A leucine sits on a strand of our target, with arginine and lysine side chains close by. That greasy spot among positive charges is the site we are working on, and it belongs to the large ribosomal subunit protein eL33 from Ignisphaera.

Here is the target sequence: MIMQSKSNIVIGRILGYKRGGGRQYNNKVLIKVFIDSKNIHKLIGSKVIAKDSKDNTYNGKIVKIHSTKNTVAIAHFKPNIPGQLIGSTVSIFLLK

And here is the starting binder, a nanobody: EVQLVESGGGLVQAGGSLRLSCVASGITIEDRILAWYRQPPGNERDWVATIIDDDEMYADSVKGRFTVSRDNAKNTLYLQMNSLEPEDTATYYCWDDEYNIWGQGTLVTVSS

Predicted complex (target, then binder):
Amino acid sequence: MIMQSKSNIVIGRILGYKRGGGRQYNNKVLIKVFIDSKNIHKLIGSKVIAKDSKDNTYNGKIVKIHSTKNTVAIAHFKPNIPGQLIGSTVSIFLLK
Amino acid sequence: EVQLVESGGGLVQAGGSLRLSCVASGITIEDRILAWYRQPPGNERDWVATIIDDDEMYADSVKGRFTVSRDNAKNTLYLQMNSLEPEDTATYYCWDDEYNIWGQGTLVTVSS
Repeated sequence: MIMQSKSNIVIGRILGYKRGGGRQYNNKVLIKVFIDSKNIHKLIGSKVIAKDSKDNTYNGKIVKIHSTKNTVAIAHFKPNIPGQLIGSTVSIFLLK
Repeated sequence: EVQLVESGGGLVQAGGSLRLSCVASGITIEDRILAWYRQPPGNERDWVATIIDDDEMYADSVKGRFTVSRDNAKNTLYLQMNSLEPEDTATYYCWDDEYNIWGQGTLVTVSS
């Protein structure tokens, strides 16, 4: 039996969001990821957890790499990230 | 050694405009991730805008009214603020991602 640990946790920082159309919430959340750029491809599909000061949890998933040079990824969150969380750190759980 | 210095704040009537400047030293601002934040009196620091390369992101409360930009020749980040509202009253800070450093802030007061 092989047990795969999710100990591959990296830290990110939420940089901002971009909206589609006239919606109040942002569909795309940009995250700076503190990872060696050679490992940037590991981010796609990874789970992201953000928490606010009231311990509410926001669950995200990396869907796209925005910049390999700057190690910036795009995530979708449920529920959507409130503006007050921009600038906060997040935990990113790499799939492998 | 790396410093960010904000300027351009002041008192302005609602509906008015201001342009804030953030002059960098010890780094070149080209190709960096830079942002503006603001801290309303007695409140926590709030995100305003981020610039990554040529890509710009804005908080919902300022989108359409504020514009972030950079001038590489002057090593300066700008925030153009139009249609100012009293709720925009705050100390505005610029921020650099790589060094995680802040400027000293520049106060903007919007009177009704």

Nothing here comes from a binding experiment; every structure and outcome is a prediction. Numbering runs sequentially along each chain, without an antibody scheme.

The leucine is the target's Leu15, and the binder gathers Ile33 from CDR1, Thr50 and Ile52 from CDR2, and Trp95 from CDR3 around it. We mutate only the binder, so the partners I name for a mutated residue are always the target's. Each design is compared with the baseline, the best sequence so far.

Design 1 combines Thr50 to Asp, Ala59 to Val and Asp97 to Asn. Thr50 rests on Leu15 and hydrogen-bonds to its backbone, Ala59 grazes Tyr17, and Asp97 forms salt bridges with Arg13 and Lys32. Predicted affinity falls sharply, and no reliable pose emerges. Burying a carboxylate beside a leucine may be costly, though we cannot separate that from the other mutations.

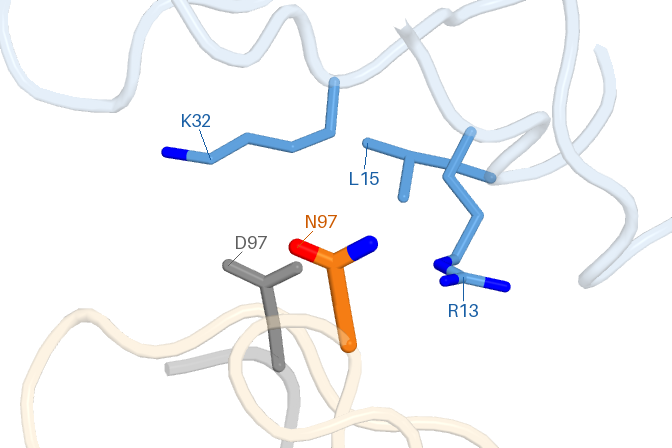
Asp97 to Asn near target Arg13, Leu15 and Lys32, with the old side chain gray, the new one orange and target residues blue. Throughout, dashed lines are the polar contacts of just the one model drawn; only those that persist from model to model count as bonds in the text.

Design 2 brings in aromatic rings: Ile33 to Phe, Ile52 to Tyr and Met57 to Phe. Both isoleucines touch Leu15, while Met57 lies across Gly16, Tyr17, Lys18 and Leu30. We get a large decrease in predicted affinity, and the binder cannot be placed with confidence. Perhaps the rings need more room than this surface offers.

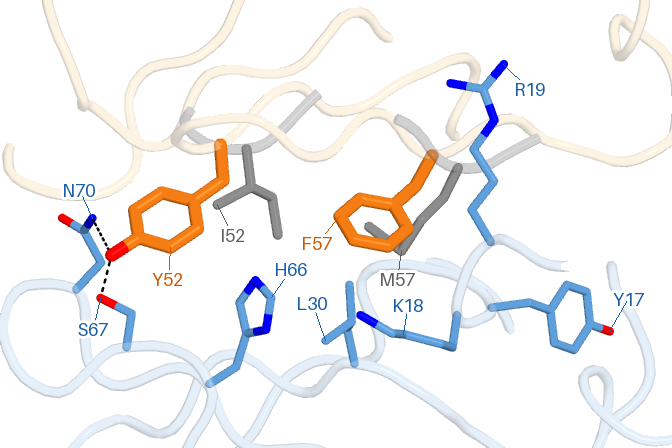
Met57 to Phe and Ile52 to Tyr, with target Tyr17, Lys18, Leu30 and His66.

Design 3 is just Ile52 to Leu, at a position that packs against Leu15 and Leu30. Predicted affinity falls steeply. The new leucine meets Asn70 and Val72 instead, and binder Asp60 loses its backbone hydrogen bond to target Tyr17. These side chains are isomers, so shape is the likely issue: branching at the beta carbon may fit this spot better.

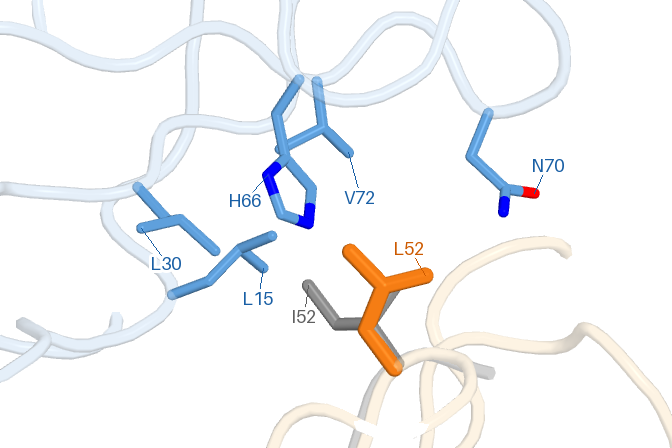
Ile52 to Leu among target Leu15, Leu30, Asn70 and Val72.

In design 4 we have Asp55 to Arg, Met57 to Ile and Tyr58 to His. Asp55 pairs with Lys18, Met57 covers the strand leading to that lysine, and Tyr58 brushes Tyr17. Predicted affinity decreases greatly, leaving no dependable pose. Repulsion from Lys18 or the loss of methionine's reach could each contribute.

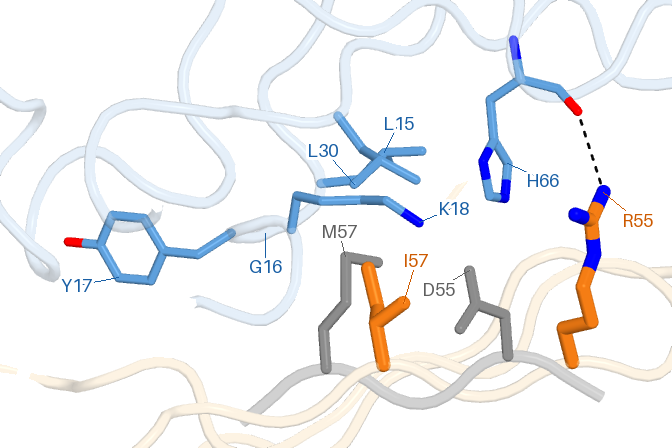
Met57 to Ile and Asp55 to Arg beside target Gly16, Tyr17, Lys18 and Leu30.

Design 5 takes Ile33 to Tyr, replacing a side chain that sits against Leu15 and Asn70. The fall in predicted affinity is large, and the binder's placement becomes uncertain. This time one mutation is responsible. Together with the phenylalanine earlier, it suggests that an aromatic ring is too bulky here.

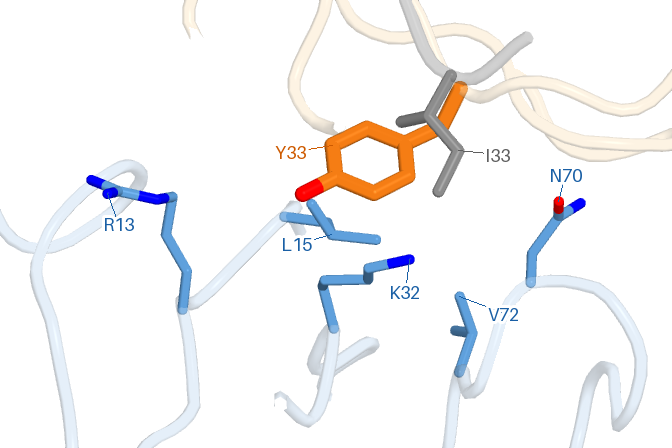
Ile33 to Tyr with target Leu15, Lys32 and Asn70.

Design 6 takes Met57 to Thr, shortening the side chain that spans Gly16 through Lys18 and reaches Leu30. Predicted affinity falls a long way, with no trustworthy pose to inspect. I would infer that a long, flexible chain follows this strand in a way that branched side chains or a rigid ring cannot.

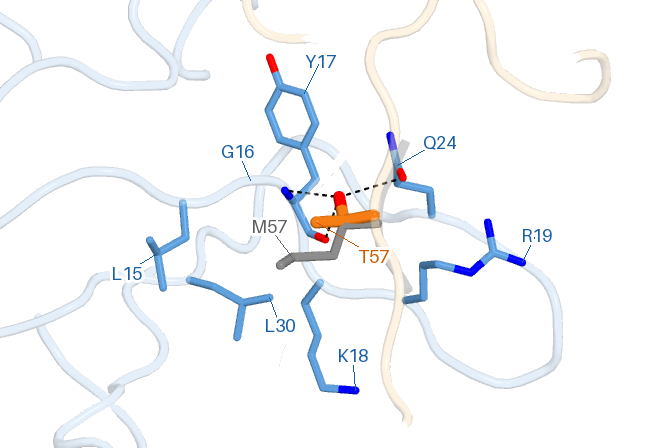
Met57 to Thr alongside target Gly16, Tyr17, Lys18 and Leu30.

For design 7, the mutations are Thr50 to Glu, Trp95 to Ser and Asp97 to Lys. Thr50 holds the Leu15 backbone, Trp95 leans on Arg13 and Leu15, and Asp97 pairs with Arg13 and Lys32. Predicted affinity decreases sharply. Without a convincing pose we can only suspect causes, such as a charge beside Leu15, lost packing, or a lysine facing positive neighbours.

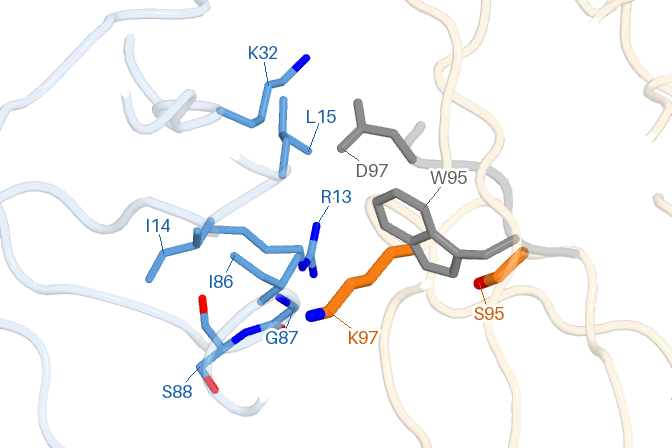
Asp97 to Lys and Trp95 to Ser, laid onto the earlier design's pose, near target Arg13, Leu15 and Lys32.

Design 8 is Asp55 to Thr, which removes the acid that forms a salt bridge with Lys18. Predicted affinity rises. The threonine packs against His66, and that may be worth more here than an ion pair that has to compete with water. We carry Thr55 forward in the new baseline.

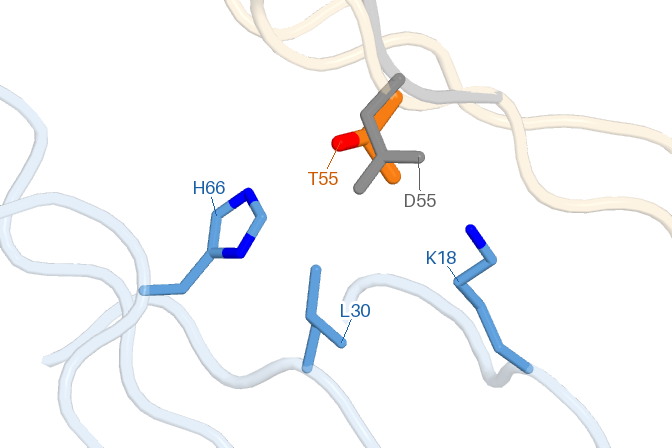
Asp55 to Thr with target Lys18, Leu30 and His66.

Design 9 combines Asp31 to Ala, Asp53 to Tyr and Tyr58 to Gln. Asp31 makes a salt bridge with Lys69, Asp53 lightly touches Ser67 and Asn70, and Tyr58 skims Tyr17. There is a steep fall in predicted affinity, and the complex has no well-defined arrangement. The missing salt bridge or crowding by the new tyrosine might explain it.

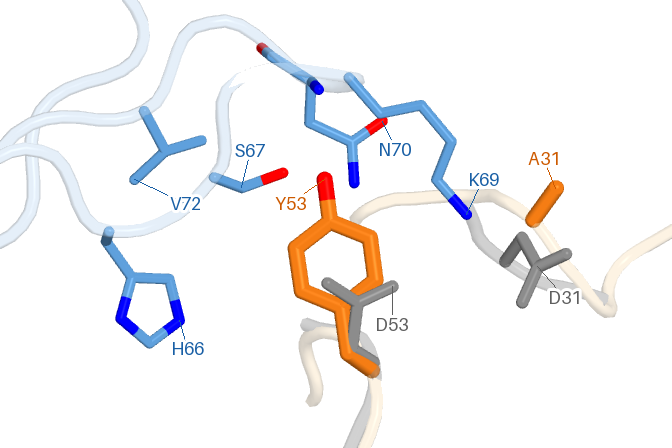
Asp53 to Tyr and Asp31 to Ala, laid onto the earlier design's pose, near target Ser67, Lys69 and Asn70.

Design 10 combines Ile52 to Val, Trp95 to Arg and Asp97 to Phe. Ile52 touches Leu15, Trp95 touches Leu15 and Arg13, and Asp97 has its salt bridges to Arg13 and Lys32. Predicted affinity increases, and all three mutations join the baseline.

Phe97 lies against Arg13, Leu15 and Gly87, with a backbone hydrogen bond to Arg13. Val52, still beta-branched, makes only glancing contact, and Arg95 sits close to the like charge of Arg13. Elsewhere, binder Tyr37 gains a hydrogen bond to the target's Ile86 backbone, binder Asp53 gains one to Ser67, and binder Ile33 shifts from Asn70 to Lys32, while binder Asp60 loosens its hold on Tyr17. Nonpolar packing at position 97 plausibly repays the lost salt bridges, but the credit belongs to the set.

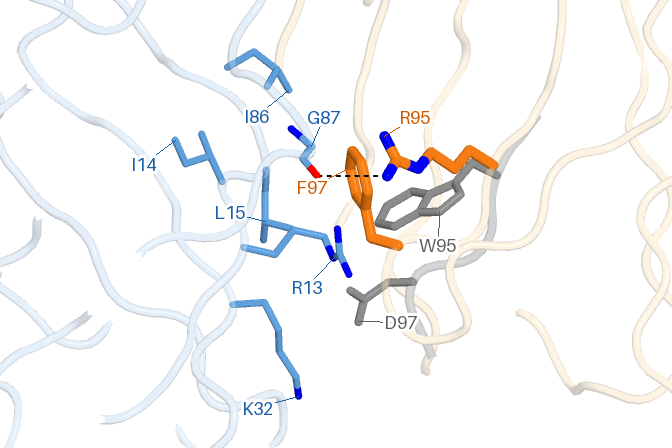
Asp97 to Phe and Trp95 to Arg among target Arg13, Leu15, Lys32 and Gly87.

Design 11 is Asp53 to Ser, where the aspartate now hydrogen-bonds to Ser67 and Asn70. Predicted affinity is essentially unchanged, so we keep the baseline. Serine retains the bond to Asn70, which suggests that the charge and the bond to Ser67 add little.

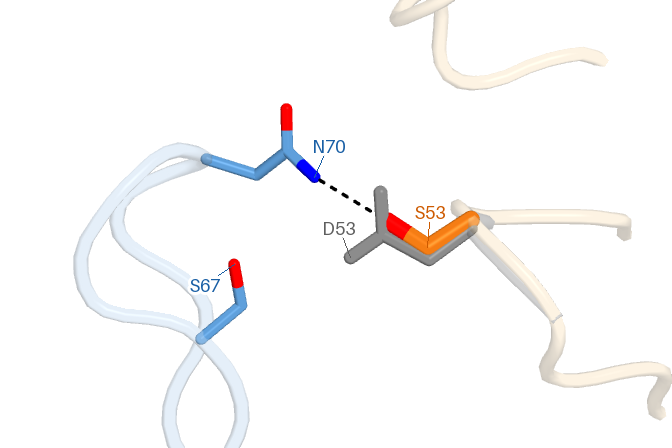
Asp53 to Ser beside target Ser67 and Asn70.

In design 12 we have Thr55 to Asp, Glu98 to Asn and Asn100 to Asp. Thr55 touches and hydrogen-bonds to His66, Glu98 pairs with Lys32, and Asn100 just reaches Arg13. Predicted affinity holds about level, and the baseline stays. Asp55 regains the Lys18 salt bridge while still touching His66, Asp100 pairs with Arg13, and Asn98 gives up the bridge to Lys32. These gains and losses may cancel, or each may be small.

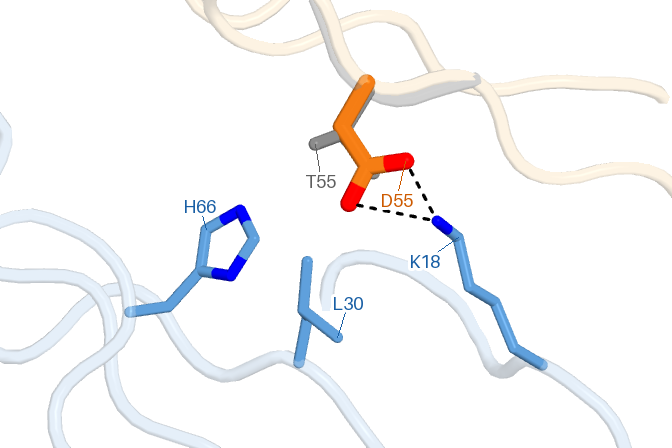
Thr55 to Asp with target Lys18, Leu30 and His66.

Design 13 makes Thr50 to Gly, Thr55 to His and Glu98 to Leu, at positions that engage Leu15, His66 and Lys32 respectively. Predicted affinity falls heavily. Gly50 has no lasting contact, His55 turns to Arg19 and bonds to its backbone, and Leu98 only brushes Lys32 and Phe34. Binder Met57 also leaves target Lys18. Losing the threonine's grip on Leu15 is a likely contributor, though it is not tested alone.

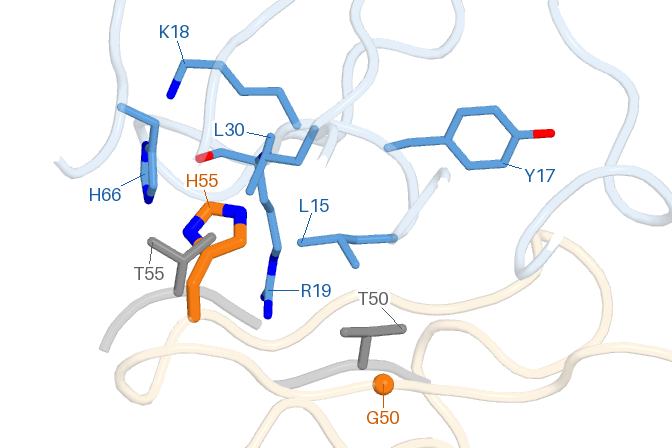
Thr55 to His and Thr50 to Gly near target Leu15, Lys18, Arg19 and His66.

Design 14 brings Thr50 to Pro, Ala59 to Arg and Phe97 to Trp. Thr50 bonds to the Leu15 backbone, Ala59 is at the edge of Tyr17, and Phe97 covers Arg13, Leu15 and Gly87. The result is a large decrease in predicted affinity, with no credible pose. Proline cannot donate threonine's hydrogen bond, and the larger side chains may add crowding.

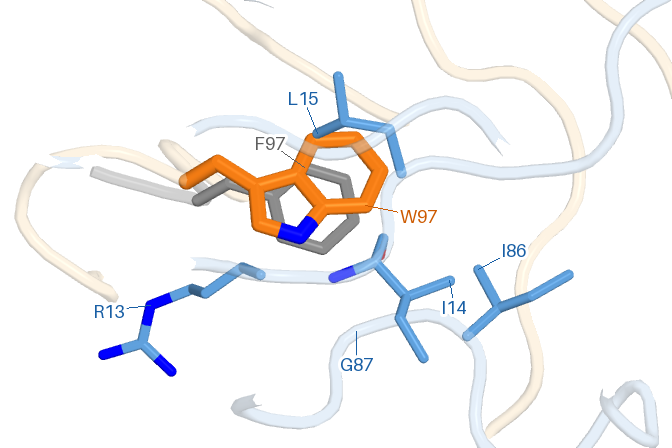
Phe97 to Trp with target Arg13, Leu15 and Gly87.

Design 15 brings Ile29 to Val, Phe97 to Met and Glu98 to Asn. Ile29 has no consistent contact with the target, Phe97 sits on the patch around Arg13 and Leu15, and Glu98 pairs with Lys32. Predicted affinity rises, and this trio enters the baseline. Met97 keeps the backbone hydrogen bond to Arg13 and the packing against Arg13 and Leu15, while binder Arg95 takes over the contact with target Gly87. Val29 stays out of the interface, and Asn98 hardly reaches Lys32. A flexible methionine may let CDR3 settle better, but the contacts do not clearly explain the gain.

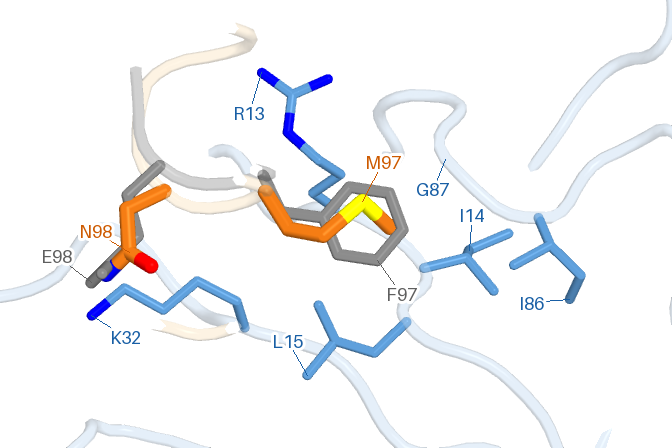
Phe97 to Met and Glu98 to Asn among target Arg13, Leu15, Lys32 and Gly87.

Design 16 is Arg95 to Trp, restoring the starting residue. The arginine lies near positively charged Arg13, rests on Gly87 and hydrogen-bonds to that glycine's backbone. Predicted affinity decreases. Tryptophan packs against Arg13 and Gly87 without making that bond, although binder Tyr37 picks one up to the same backbone. In this setting, arginine's own hydrogen bond seems to outweigh the nearby like charge.

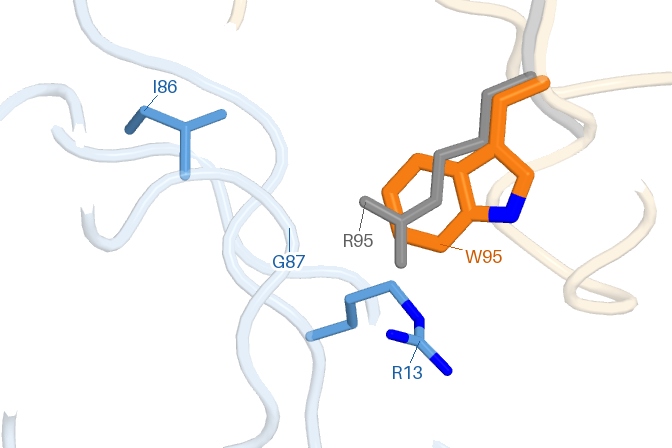
Arg95 to Trp beside target Arg13, Ile86 and Gly87.

Design 17 combines Ile33 to Met, Glu56 to Asp and Arg95 to Trp. Ile33 packs against Leu15 and Lys32, Glu56 grazes Lys18, and Arg95 holds Gly87. Predicted affinity falls. Met33 adds contact with Asn70 and Asp56 makes a backbone hydrogen bond to Lys18, but Trp95 again lacks the bond to Gly87. Binder Thr55 and Met97 also lose their packing against His66 and Arg13, respectively. The tryptophan could account for the decline, so we learn little about its companions.

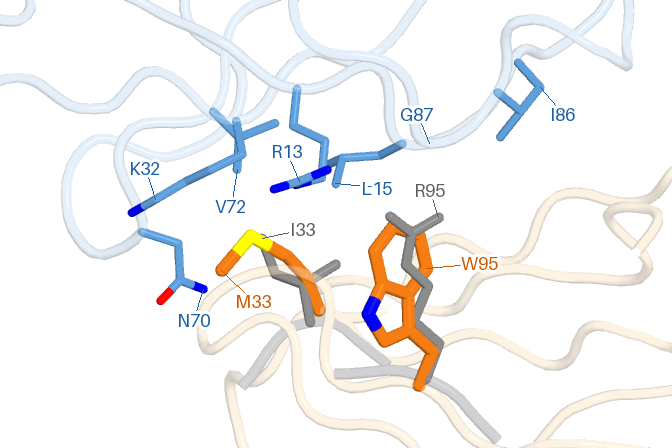
Ile33 to Met and Arg95 to Trp with target Arg13, Leu15, Lys32, Asn70 and Gly87.

Design 18 combines Thr50 to Val, Val52 to Tyr and Tyr58 to Val. Thr50 bonds to the Leu15 backbone, Val52 lightly touches Leu15, His66 and Val72, and Tyr58 brushes Tyr17. Predicted affinity decreases steeply, and the pose is unresolved. Valine has threonine's shape without its hydroxyl, and tyrosine may overfill position 52; either could matter.

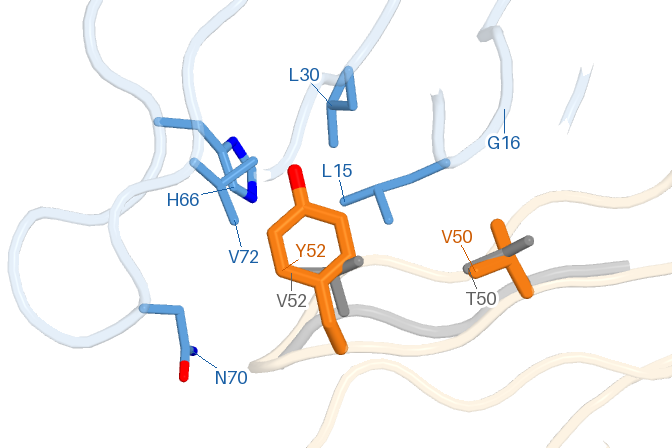
Val52 to Tyr and Thr50 to Val, laid onto the earlier design's pose, near target Leu15, Leu30, His66 and Val72.

So the best overall is design 15, with a confidently modelled interface and a predicted affinity far above the start. It carries Ile29 to Val, Ile52 to Val, Asp55 to Thr, Trp95 to Arg, Asp97 to Met and Glu98 to Asn.

Here is its sequence: EVQLVESGGGLVQAGGSLRLSCVASGITVEDRILAWYRQPPGNERDWVATIVDDTEMYADSVKGRFTVSRDNAKNTLYLQMNSLEPEDTATYYCRDMNYNIWGQGTLVTVSS

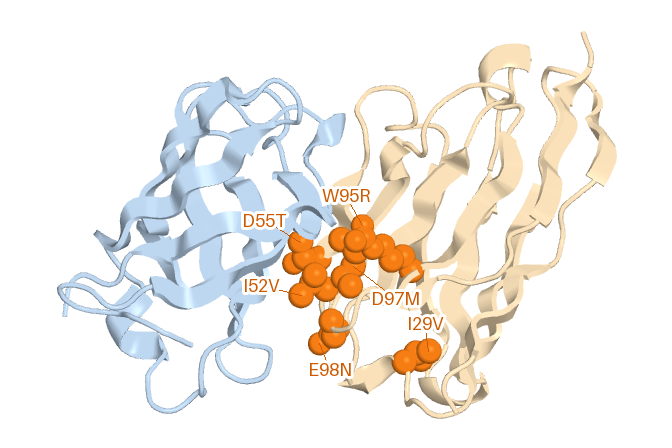
The whole final complex, with the target pale blue, the binder pale orange and the side chains that differ from the start as orange spheres.

What, then, does this target want? The predictions favor nonpolar side chains of the right shape around its Leu15: isoleucine at binder position 33, beta-branched valine or isoleucine at 52, a long methionine at 57, and methionine or phenylalanine at 97. The binder's framework extends the interface, with Trp47 against target Gly16, Tyr17 and Ile86, and Asp60 engaging target Tyr17 and Arg19.

They also favor hydrogen bonds to the target's backbone, from binder Thr50 to Leu15, Tyr37 to Ile86 and Arg95 to Gly87. Small polar residues suit the edge, with threonine at 55 against target His66 and aspartate or serine at 53 beside target Asn70.

The predictions argue against aromatic rings at 33 and 52, leucine at 52, and a short side chain at 57. Every design that replaces Thr50 fares much worse too, though always with other mutations present. And despite all the positive charge around this site, salt bridges to its Arg13, Lys18 and Lys32 appear dispensable: the highest predicted affinity comes with close packing and backbone hydrogen bonds.